Client: My target is a bacterial polymerase beta nucleotidyltransferase domain-containing protein: MERADLQKFIDDYCAGRSEIVACCLFGSYAAGKQRKGSDVDVAFLLDASVPRSHYFDQRLLYHNDLARLLRLDIHPVIMNDAGEVLLEQILGKGVTIFNRDPQQLSRFRAIRLAMIAEFAPYRNRMEEVLFRKYKEDPVHG

My starting design is a 64-residue minibinder: SGEEQFEEFLELYERAKKMGMVEELKKLMREIIEELGEEKKYARLFLEALLEYVEIDEEEEAAQ

Computed backbone of the complex, before any changes:
């Protein structure tokens, strides 16, 4: 199955499920390095209203549904509780294939990437360049 | 935490909005992103996510 056809099927599936905010393809299929028998690695960002206690059941549901639909080995991941090593693969090398709420996804990406990349040096530079001519008054204290 | 760092960015962005400096903020962010090489790809991805957040937020405000 071509990656474009795969993406279309997954996109349609996600569009039909309102709890799915975004979906990313990662691993060998995202890199175009898949071989016969490769798992399809697919990550789901779920809406904040979905309780964490439901993530396991949702992952099983997506596995069963997509395996049946695609007739491929499917490896679904819930992004909301993924560990940092896995998130580096998803956010660093993955391809977004469905995005219901661009602002929620961009917020999630920023928050999780901040844990890897450290904001402070860039914040300091932005504050210096943008606000340097509006120096703060001395602190009373 | 990443949430605290995102909140720090939102405070900076709100300050830029009040001062009419959002275009200057976006230009600076693009310059920093261009400076970052492959060895700093996660920093680049992080800043790109922040820039995208700002651009989406502006589009939503303009549509109101």
């Amino acid at each position: 199955m071509e990656r474009a056809d795969l993406q279309k099927f997954i996109d349609d599936y996600c569009a039909g499920r309102s709890e799915i905010v975004a979906c990313c393809l990662f691993g060998s299929y995202a890199a175009g390095k898949q071989r016969k028998g490769s798992d399809v690695d697919v990550a789901f960002l779920l809406d904040a209203s979905v309780p964490r206690s439901h993530y396991f059941d949702q992952r099983l549901l997506y596995h069963n549904d997509l395996a049946r639909l695609l007739r491929l080995d499917i490896h679904p991941v819930i992004m909301n509780d993924a560990g940092e090593v896995l998130l580096e693969q998803i956010l660093g090398k993955g391809v977004t294939i469905f995005n219901r709420d661009p602002q929620q996804l961009s917020r999630f990406r920023a928050i999780r990437l901040a844990m890897i990349a450290e904001f402070a040096p860039y914040r300091n530079r932005m504050e210096e360049v943008l606000f340097r001519k509006y120096k703060e008054d001395p602190v009373h204290g | 935490s990443g949430e605290e760092q995102f909140e720090e960015f939102l405070e900076l962005y709100e300050r830029a909005k009040k001062m009419g400096m959002v275009e200057e903020l976006k230009k600076l962010m693009r310059e920093i992103i261009e400076e970052l090489g492959e060895e700093k790809k996660y920093a680049r991805l992080f800043l790109e996510a922040l820039l995208e957040y700002v651009e989406i937020d502006e589009e939503e405000e303009a549509a109101q």

How does it sit?

Consultant: Three helices meet a largely helical surface. The binder's first helix runs along the target's A110, I111, A114 and F119 toward F131. The second covers the target's Y122, R125, M126 and L130. The third stretches from the target's E88 and G92 to P102 and Q103, with binder F46 nestled among target A110, L113, A114, A117 and F119. All structures and binding outcomes here are computational estimates, and none has been measured. Each variant is compared with the baseline, the best design up to that point.

Client: What happens with A to D at position 43 of the binder?

Consultant: The model makes this variant much more likely to bind, and it becomes the baseline. Binder A43 merely rests against the target's Y122, whereas D43 keeps that contact and adds a hydrogen bond. A short carboxylate is a good partner for a tyrosine hydroxyl, which probably explains the gain.

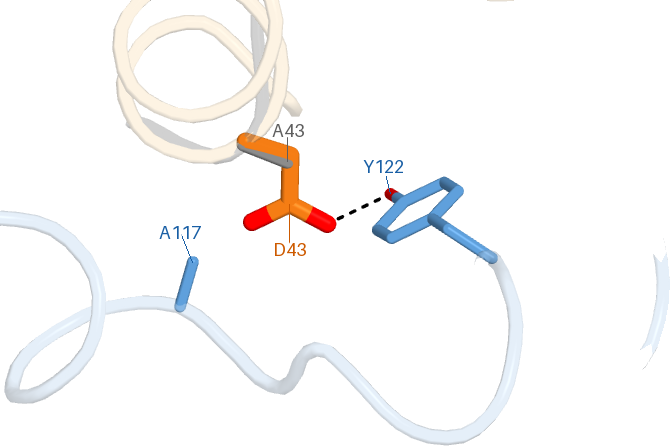
A to D at position 43 beside target A117 and Y122, with the old side chain gray, the new one orange and target residues blue. Throughout, dashed lines are the polar contacts of just the one model drawn; the text follows the consensus of the predictions, so the two can differ.

Client: And F to V at position 6, with L to V at position 50?

Consultant: That pair is less likely to bind, by the model. Binder F6 spans the target's R107, A110 and I111, but valine no longer reaches R107. Binder V50 only grazes target A110, which the leucine sits against. Both replacements remove hydrophobic bulk, and either could be responsible.

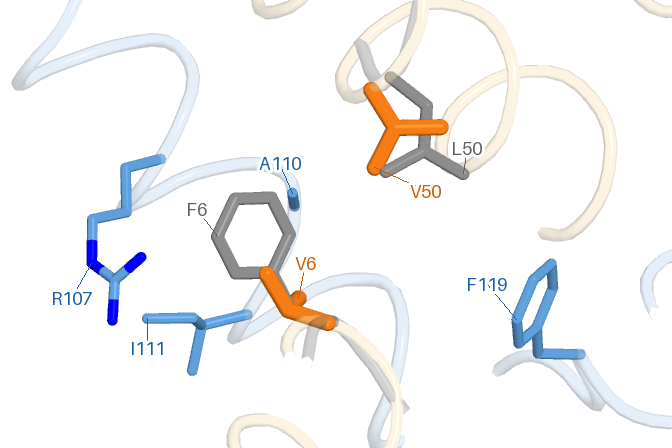
F to V at position 6 and L to V at position 50, with target R107, A110, I111 and F119.

Client: What about G to V at position 2 and A to N at position 49?

Consultant: Predicted binding becomes far less likely. In the baseline, binder G2 skims the target's I111, A114 and M115, while binder A49 fits against target R109 and A110. The variant cannot be placed reliably, so there are no new contacts to interpret. Crowding by the larger side chains is only a guess.

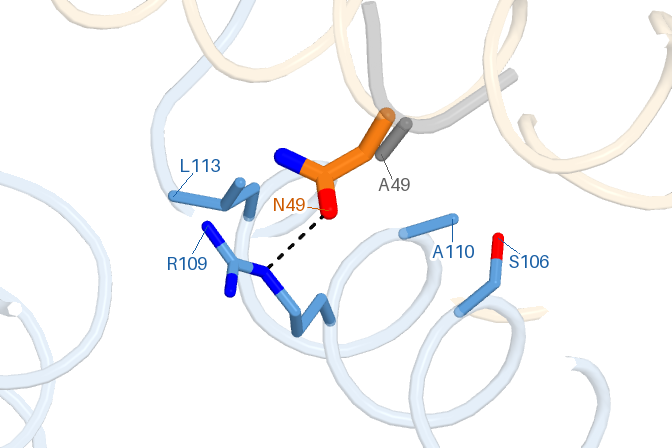
A to N at position 49, with target S106, R109, A110 and L113.

Client: Suppose I take Q to K at position 5 and M to E at position 19.

Consultant: This variant is more likely to bind, by the model, so both replacements join the baseline. Binder K5 still lies against the target's A114 and F119, but its backbone hydrogen bonds go to A114 and A117, where glutamine's go to A114 and F119. Lysine's amine suits exposed carbonyl oxygens. Binder E19 touches target F131 as methionine does, and binder D43 gains a hydrogen bond to the target's E118 backbone. The credit cannot be divided between the replacements.

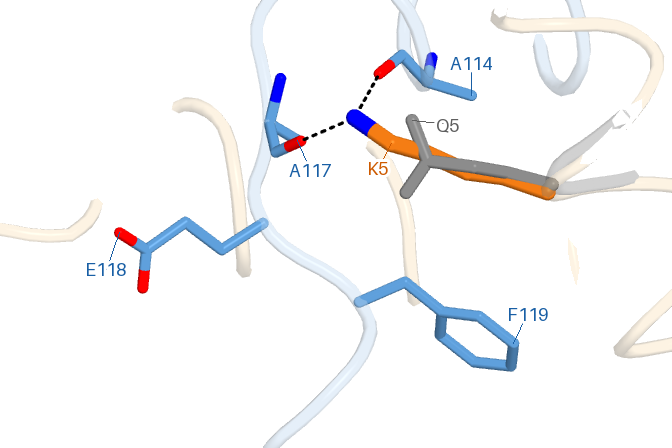
Q to K at position 5, with target A114, A117, E118 and F119.

Client: How about R to K at position 15 plus M to G at position 21?

Consultant: The model finds binding about as likely, and the baseline stays. Binder K15 keeps arginine's contact with the target's F131. Glycine gives up most of methionine's contact with target L130, but binder E24 now leans on that leucine, perhaps compensating.

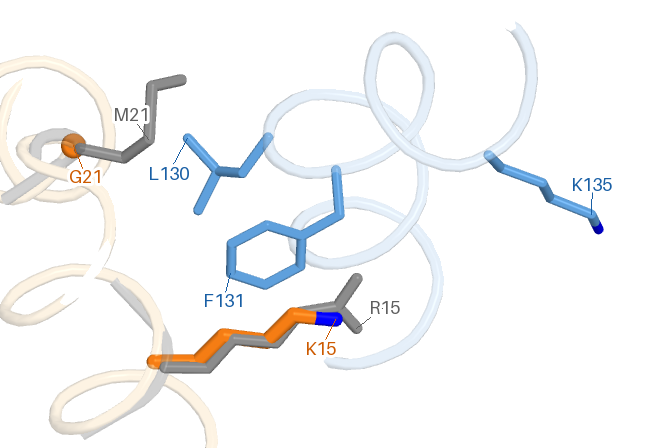
R to K at position 15 and M to G at position 21, with target L130, F131 and K135.

Client: What do F to L at position 6 and F to Q at position 46 do?

Consultant: They leave the design less likely to bind in the model. Binder L6 loses the target's A110. Binder Q46 hydrogen bonds to the target's E118 backbone but gives up A110 and L113. A polar amide is plausibly a poor substitute for a ring in this hydrophobic patch, although position 6 may contribute too.

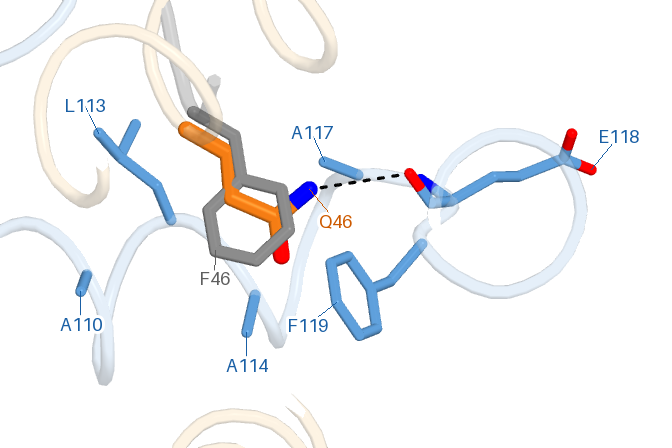
F to Q at position 46, with target A110, L113, A114, A117, E118 and F119.

Client: And A to L at position 49 with I to R at position 56?

Consultant: By the model, binding is much less likely. Binder L49 adds the target's L113 to alanine's contacts with R109 and A110, and binder R56 stays against target P102 and Q103. Those contacts do not explain the drop. Leucine may crowd a close approach between helices, or the added positive charge may be unwelcome near the target's arginines.

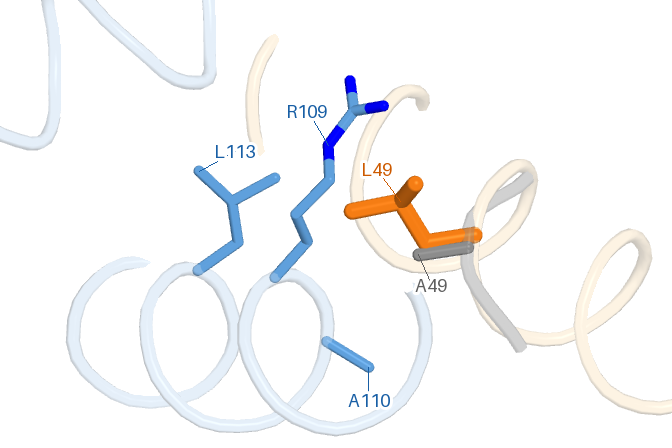
A to L at position 49, with target R109, A110 and L113.

Client: What about I to F at position 56 alone?

Consultant: It is about equally likely to bind, by the model, and is not kept. The binder's ring meets the same target residues as isoleucine, P102 and Q103. There seems to be room for bulk here, but no reward for it.

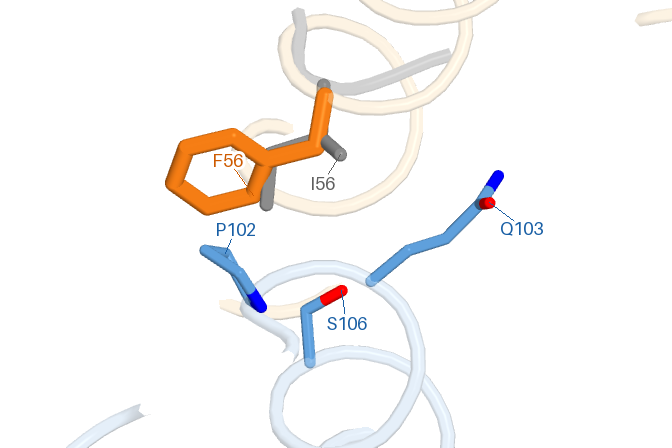
I to F at position 56, with target P102, Q103 and S106.

Client: What follows from L to A at position 25 and F to T at position 46?

Consultant: The predicted chance of binding falls. Binder A25 retains the target's L130 but loses M126. Binder T46 hydrogen bonds to the target's L113 backbone, yet of the patch that phenylalanine covers, it rests only against A114. As with glutamine, a hydrogen bond may not repay the lost hydrophobic cover, though neither replacement is isolated.

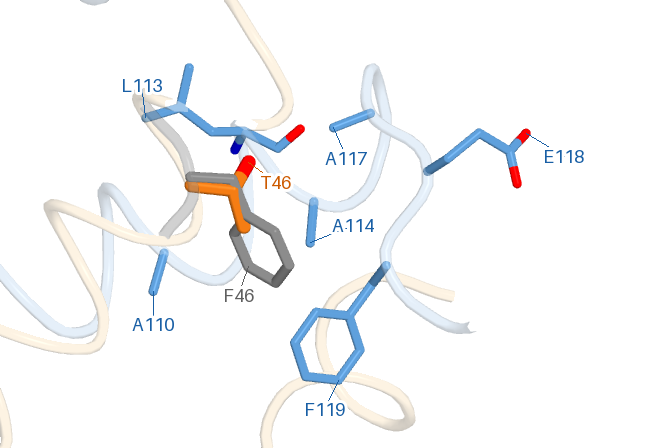
F to T at position 46, with target A110, L113, A114, A117, E118 and F119.

Client: How does A to V at position 16 fare with E to R at position 24?

Consultant: The modelled likelihood of binding hardly moves, so the baseline stands. Binder V16 sits more fully against the target's F131 than alanine does, while binder E19 loses that contact. Binder position 24 only brushes target L130 with either charge. A salt bridge appears between binder R15 and target E127, without evident net benefit.

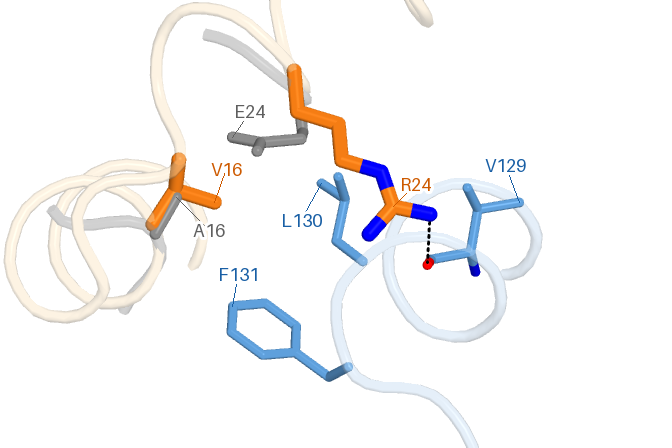
A to V at position 16 and E to R at position 24, with target V129, L130 and F131.

Client: And G to V at position 2 with E to Q at position 19?

Consultant: The model rates this one less likely to bind. Binder V2 settles against the target's M115, which glycine only skims, and binder Q19 keeps glutamate's contact with target F131. The contacts offer no clear cause. Both variants carrying V2 fall behind, which casts suspicion on it, but each includes another replacement.

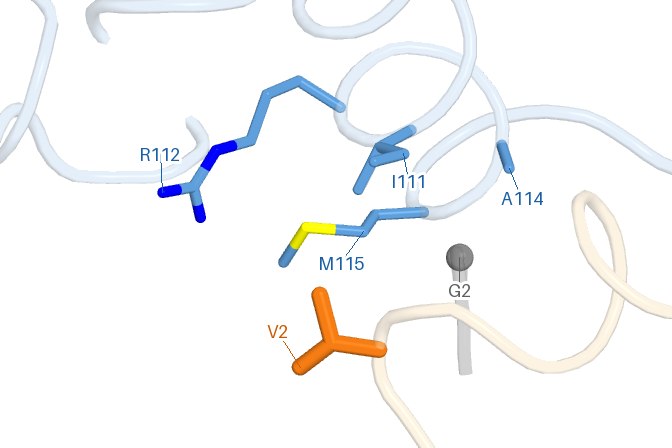
G to V at position 2, with target I111, R112, A114 and M115.

Client: What does L to M at position 25 do by itself?

Consultant: Binding stays about as likely in the model, and leucine remains. Binder M25 keeps the target's L130 and loses M126, which binder M29 picks up. Neighboring hydrophobic side chains seem able to share the job of covering this surface.

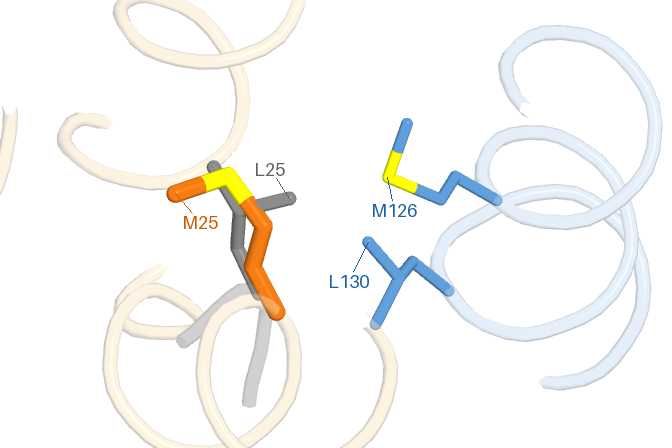
L to M at position 25, with target M126 and L130.

Client: Suppose I combine F to I at position 6 and D to E at position 43.

Consultant: You get a variant that is less likely to bind, by the model. Binder I6 trades the target's R107 for A114. Binder E43 keeps the hydrogen bond to the target's E118 backbone and, like aspartate, sits near that residue's negative charge, but it loses the hydrogen bond to Y122. Its extra carbon may misplace the carboxylate, though losing the F6 ring could also matter.

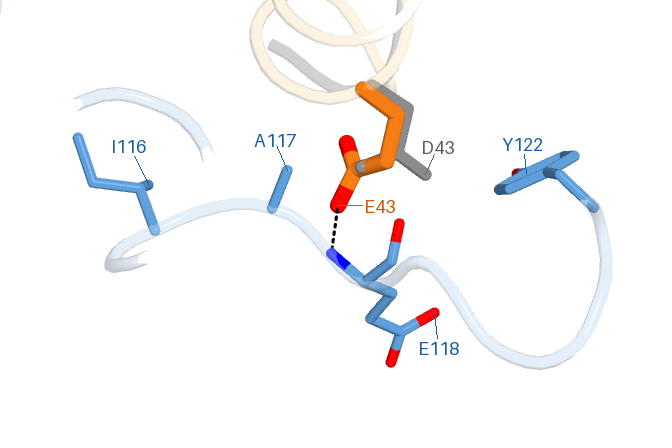
D to E at position 43, with target I116, A117, E118 and Y122.

Client: What about F to M at position 9 and I to S at position 56?

Consultant: Together they make binding far less likely in the model. Binder M9 still meets the target's F119, and binder S56 still meets target P102 and Q103, so their contact partners explain little. Possibly the F9 ring supports both target F119 and the binder's own core better than flexible methionine can.

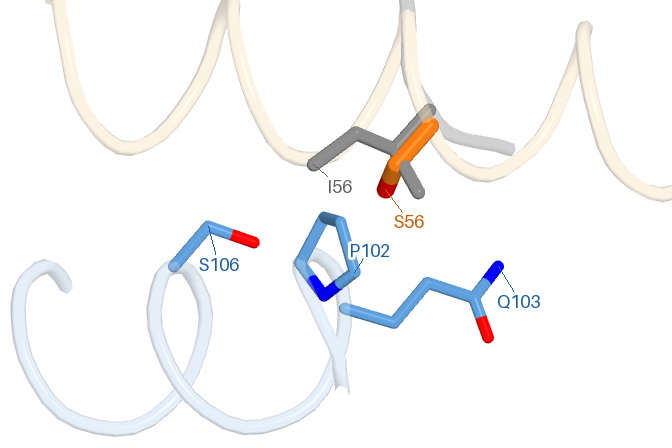
I to S at position 56, with target P102, Q103 and S106.

Client: And A to W at position 16 with L to Y at position 47?

Consultant: The model's verdict is much less likely to bind. Binder W16 reaches the target's M126, V129 and L130, while binder R15 and E19 lose target F131. Binder Y47 keeps leucine's contact with target Y122, adds F119 and hydrogen bonds to the E118 backbone. Despite these additions, the larger rings may disturb the surrounding fit.

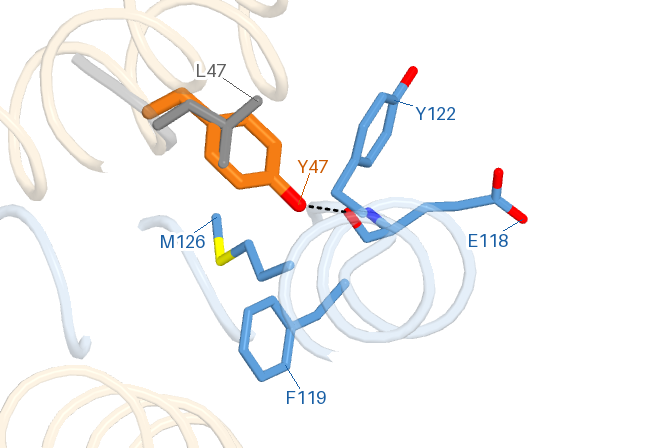
L to Y at position 47, with target E118, F119, Y122 and M126.

Client: What happens with K to E at position 41 and I to A at position 56?

Consultant: Binding is more likely, by the model, and this becomes the baseline. Binder K41 hardly reaches the target's G92 and K93, whereas E41 forms a salt bridge with K93. Binder A56 retains isoleucine's contacts with target P102 and Q103. Swapping a like charge for an opposite one is the most plausible source of the gain, though alanine may contribute.

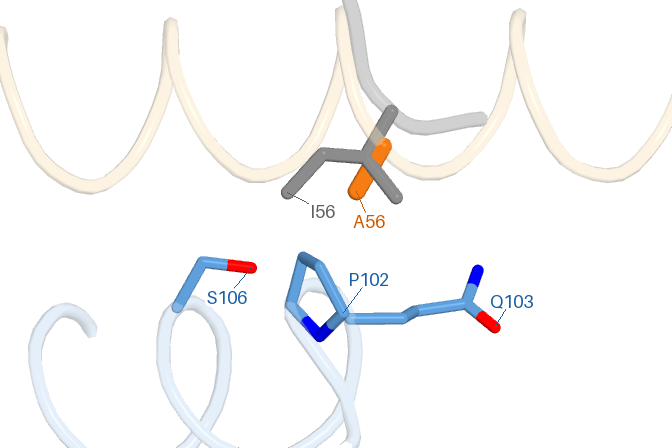
I to A at position 56, with target P102, Q103 and S106.

Client: How about F to H at position 6 and E to M at position 8?

Consultant: The predicted chance of binding drops steeply. The more polar binder H6 keeps the target's R107 and I111 but loses A110. Binder M8 touches target R123, but without glutamate's charge it cannot form the salt bridge, and it also leaves F119. Either loss could be costly.

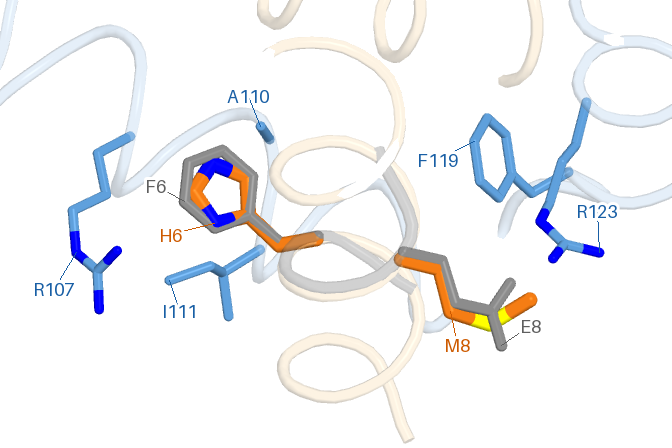
F to H at position 6 and E to M at position 8, with target R107, A110, I111, F119 and R123.

Client: And F to L at position 9 with L to A at position 36?

Consultant: This variant is far less likely to bind, by the model. Binder L9 scarcely reaches the target's F119, and shortening binder L36 removes its contact with target Y122. Both target rings lose a hydrophobic neighbor, which probably accounts for the decline, in unknown shares.

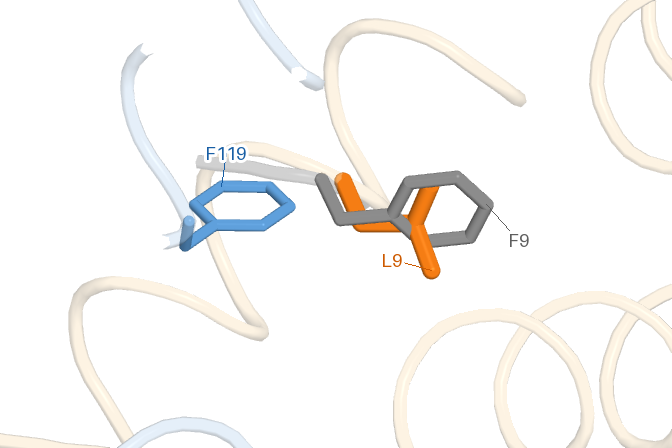
F to L at position 9, with target F119.

Client: Which design comes out best overall?

Consultant: The one carrying Q to K at position 5, M to E at 19, K to E at 41, A to D at 43 and I to A at 56. Its predicted interface is confident, and by the model it is much more likely to bind than the starting design.

Its sequence is: SGEEKFEEFLELYERAKKEGMVEELKKLMREIIEELGEEKEYDRLFLEALLEYVEADEEEEAAQ

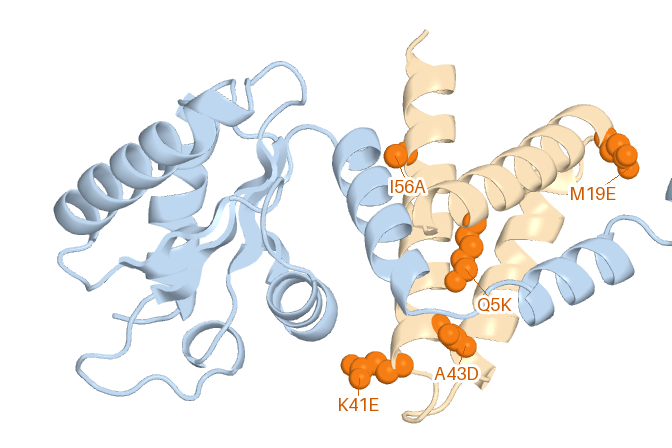
The whole final complex, with the target pale blue, the binder pale orange and side chains that differ from the start as orange spheres.

Client: So what does this target want from a binder?

Consultant: The predictions favor a hydrophobic center with well-placed polar partners around it. Keep the binder's phenylalanines at 6, 9 and 46, over the target surface from R107 to F119. Every variant replacing one falls behind, though always alongside another replacement. Retain hydrophobic side chains at binder 25, 28, 32, 36 and 47 to cover the target's stretch from Y122 to L130.

The clearest single gain is binder D43, hydrogen bonding to target Y122. The favored design also pairs binder E41 with target K93, E8 with R123 and E35 with R125, and sets binder K5 against the target's backbone at A114 and A117. Binder 15, 21 and 24 appear more tolerant, and 56 accepts alanine or phenylalanine.

The predictions suggest avoiding extra bulk at binder 2 and 49, large rings at 16 and 47 together, and polar substitutes for F46. Added contacts alone do not improve predicted binding, especially when they come at the cost of that hydrophobic center.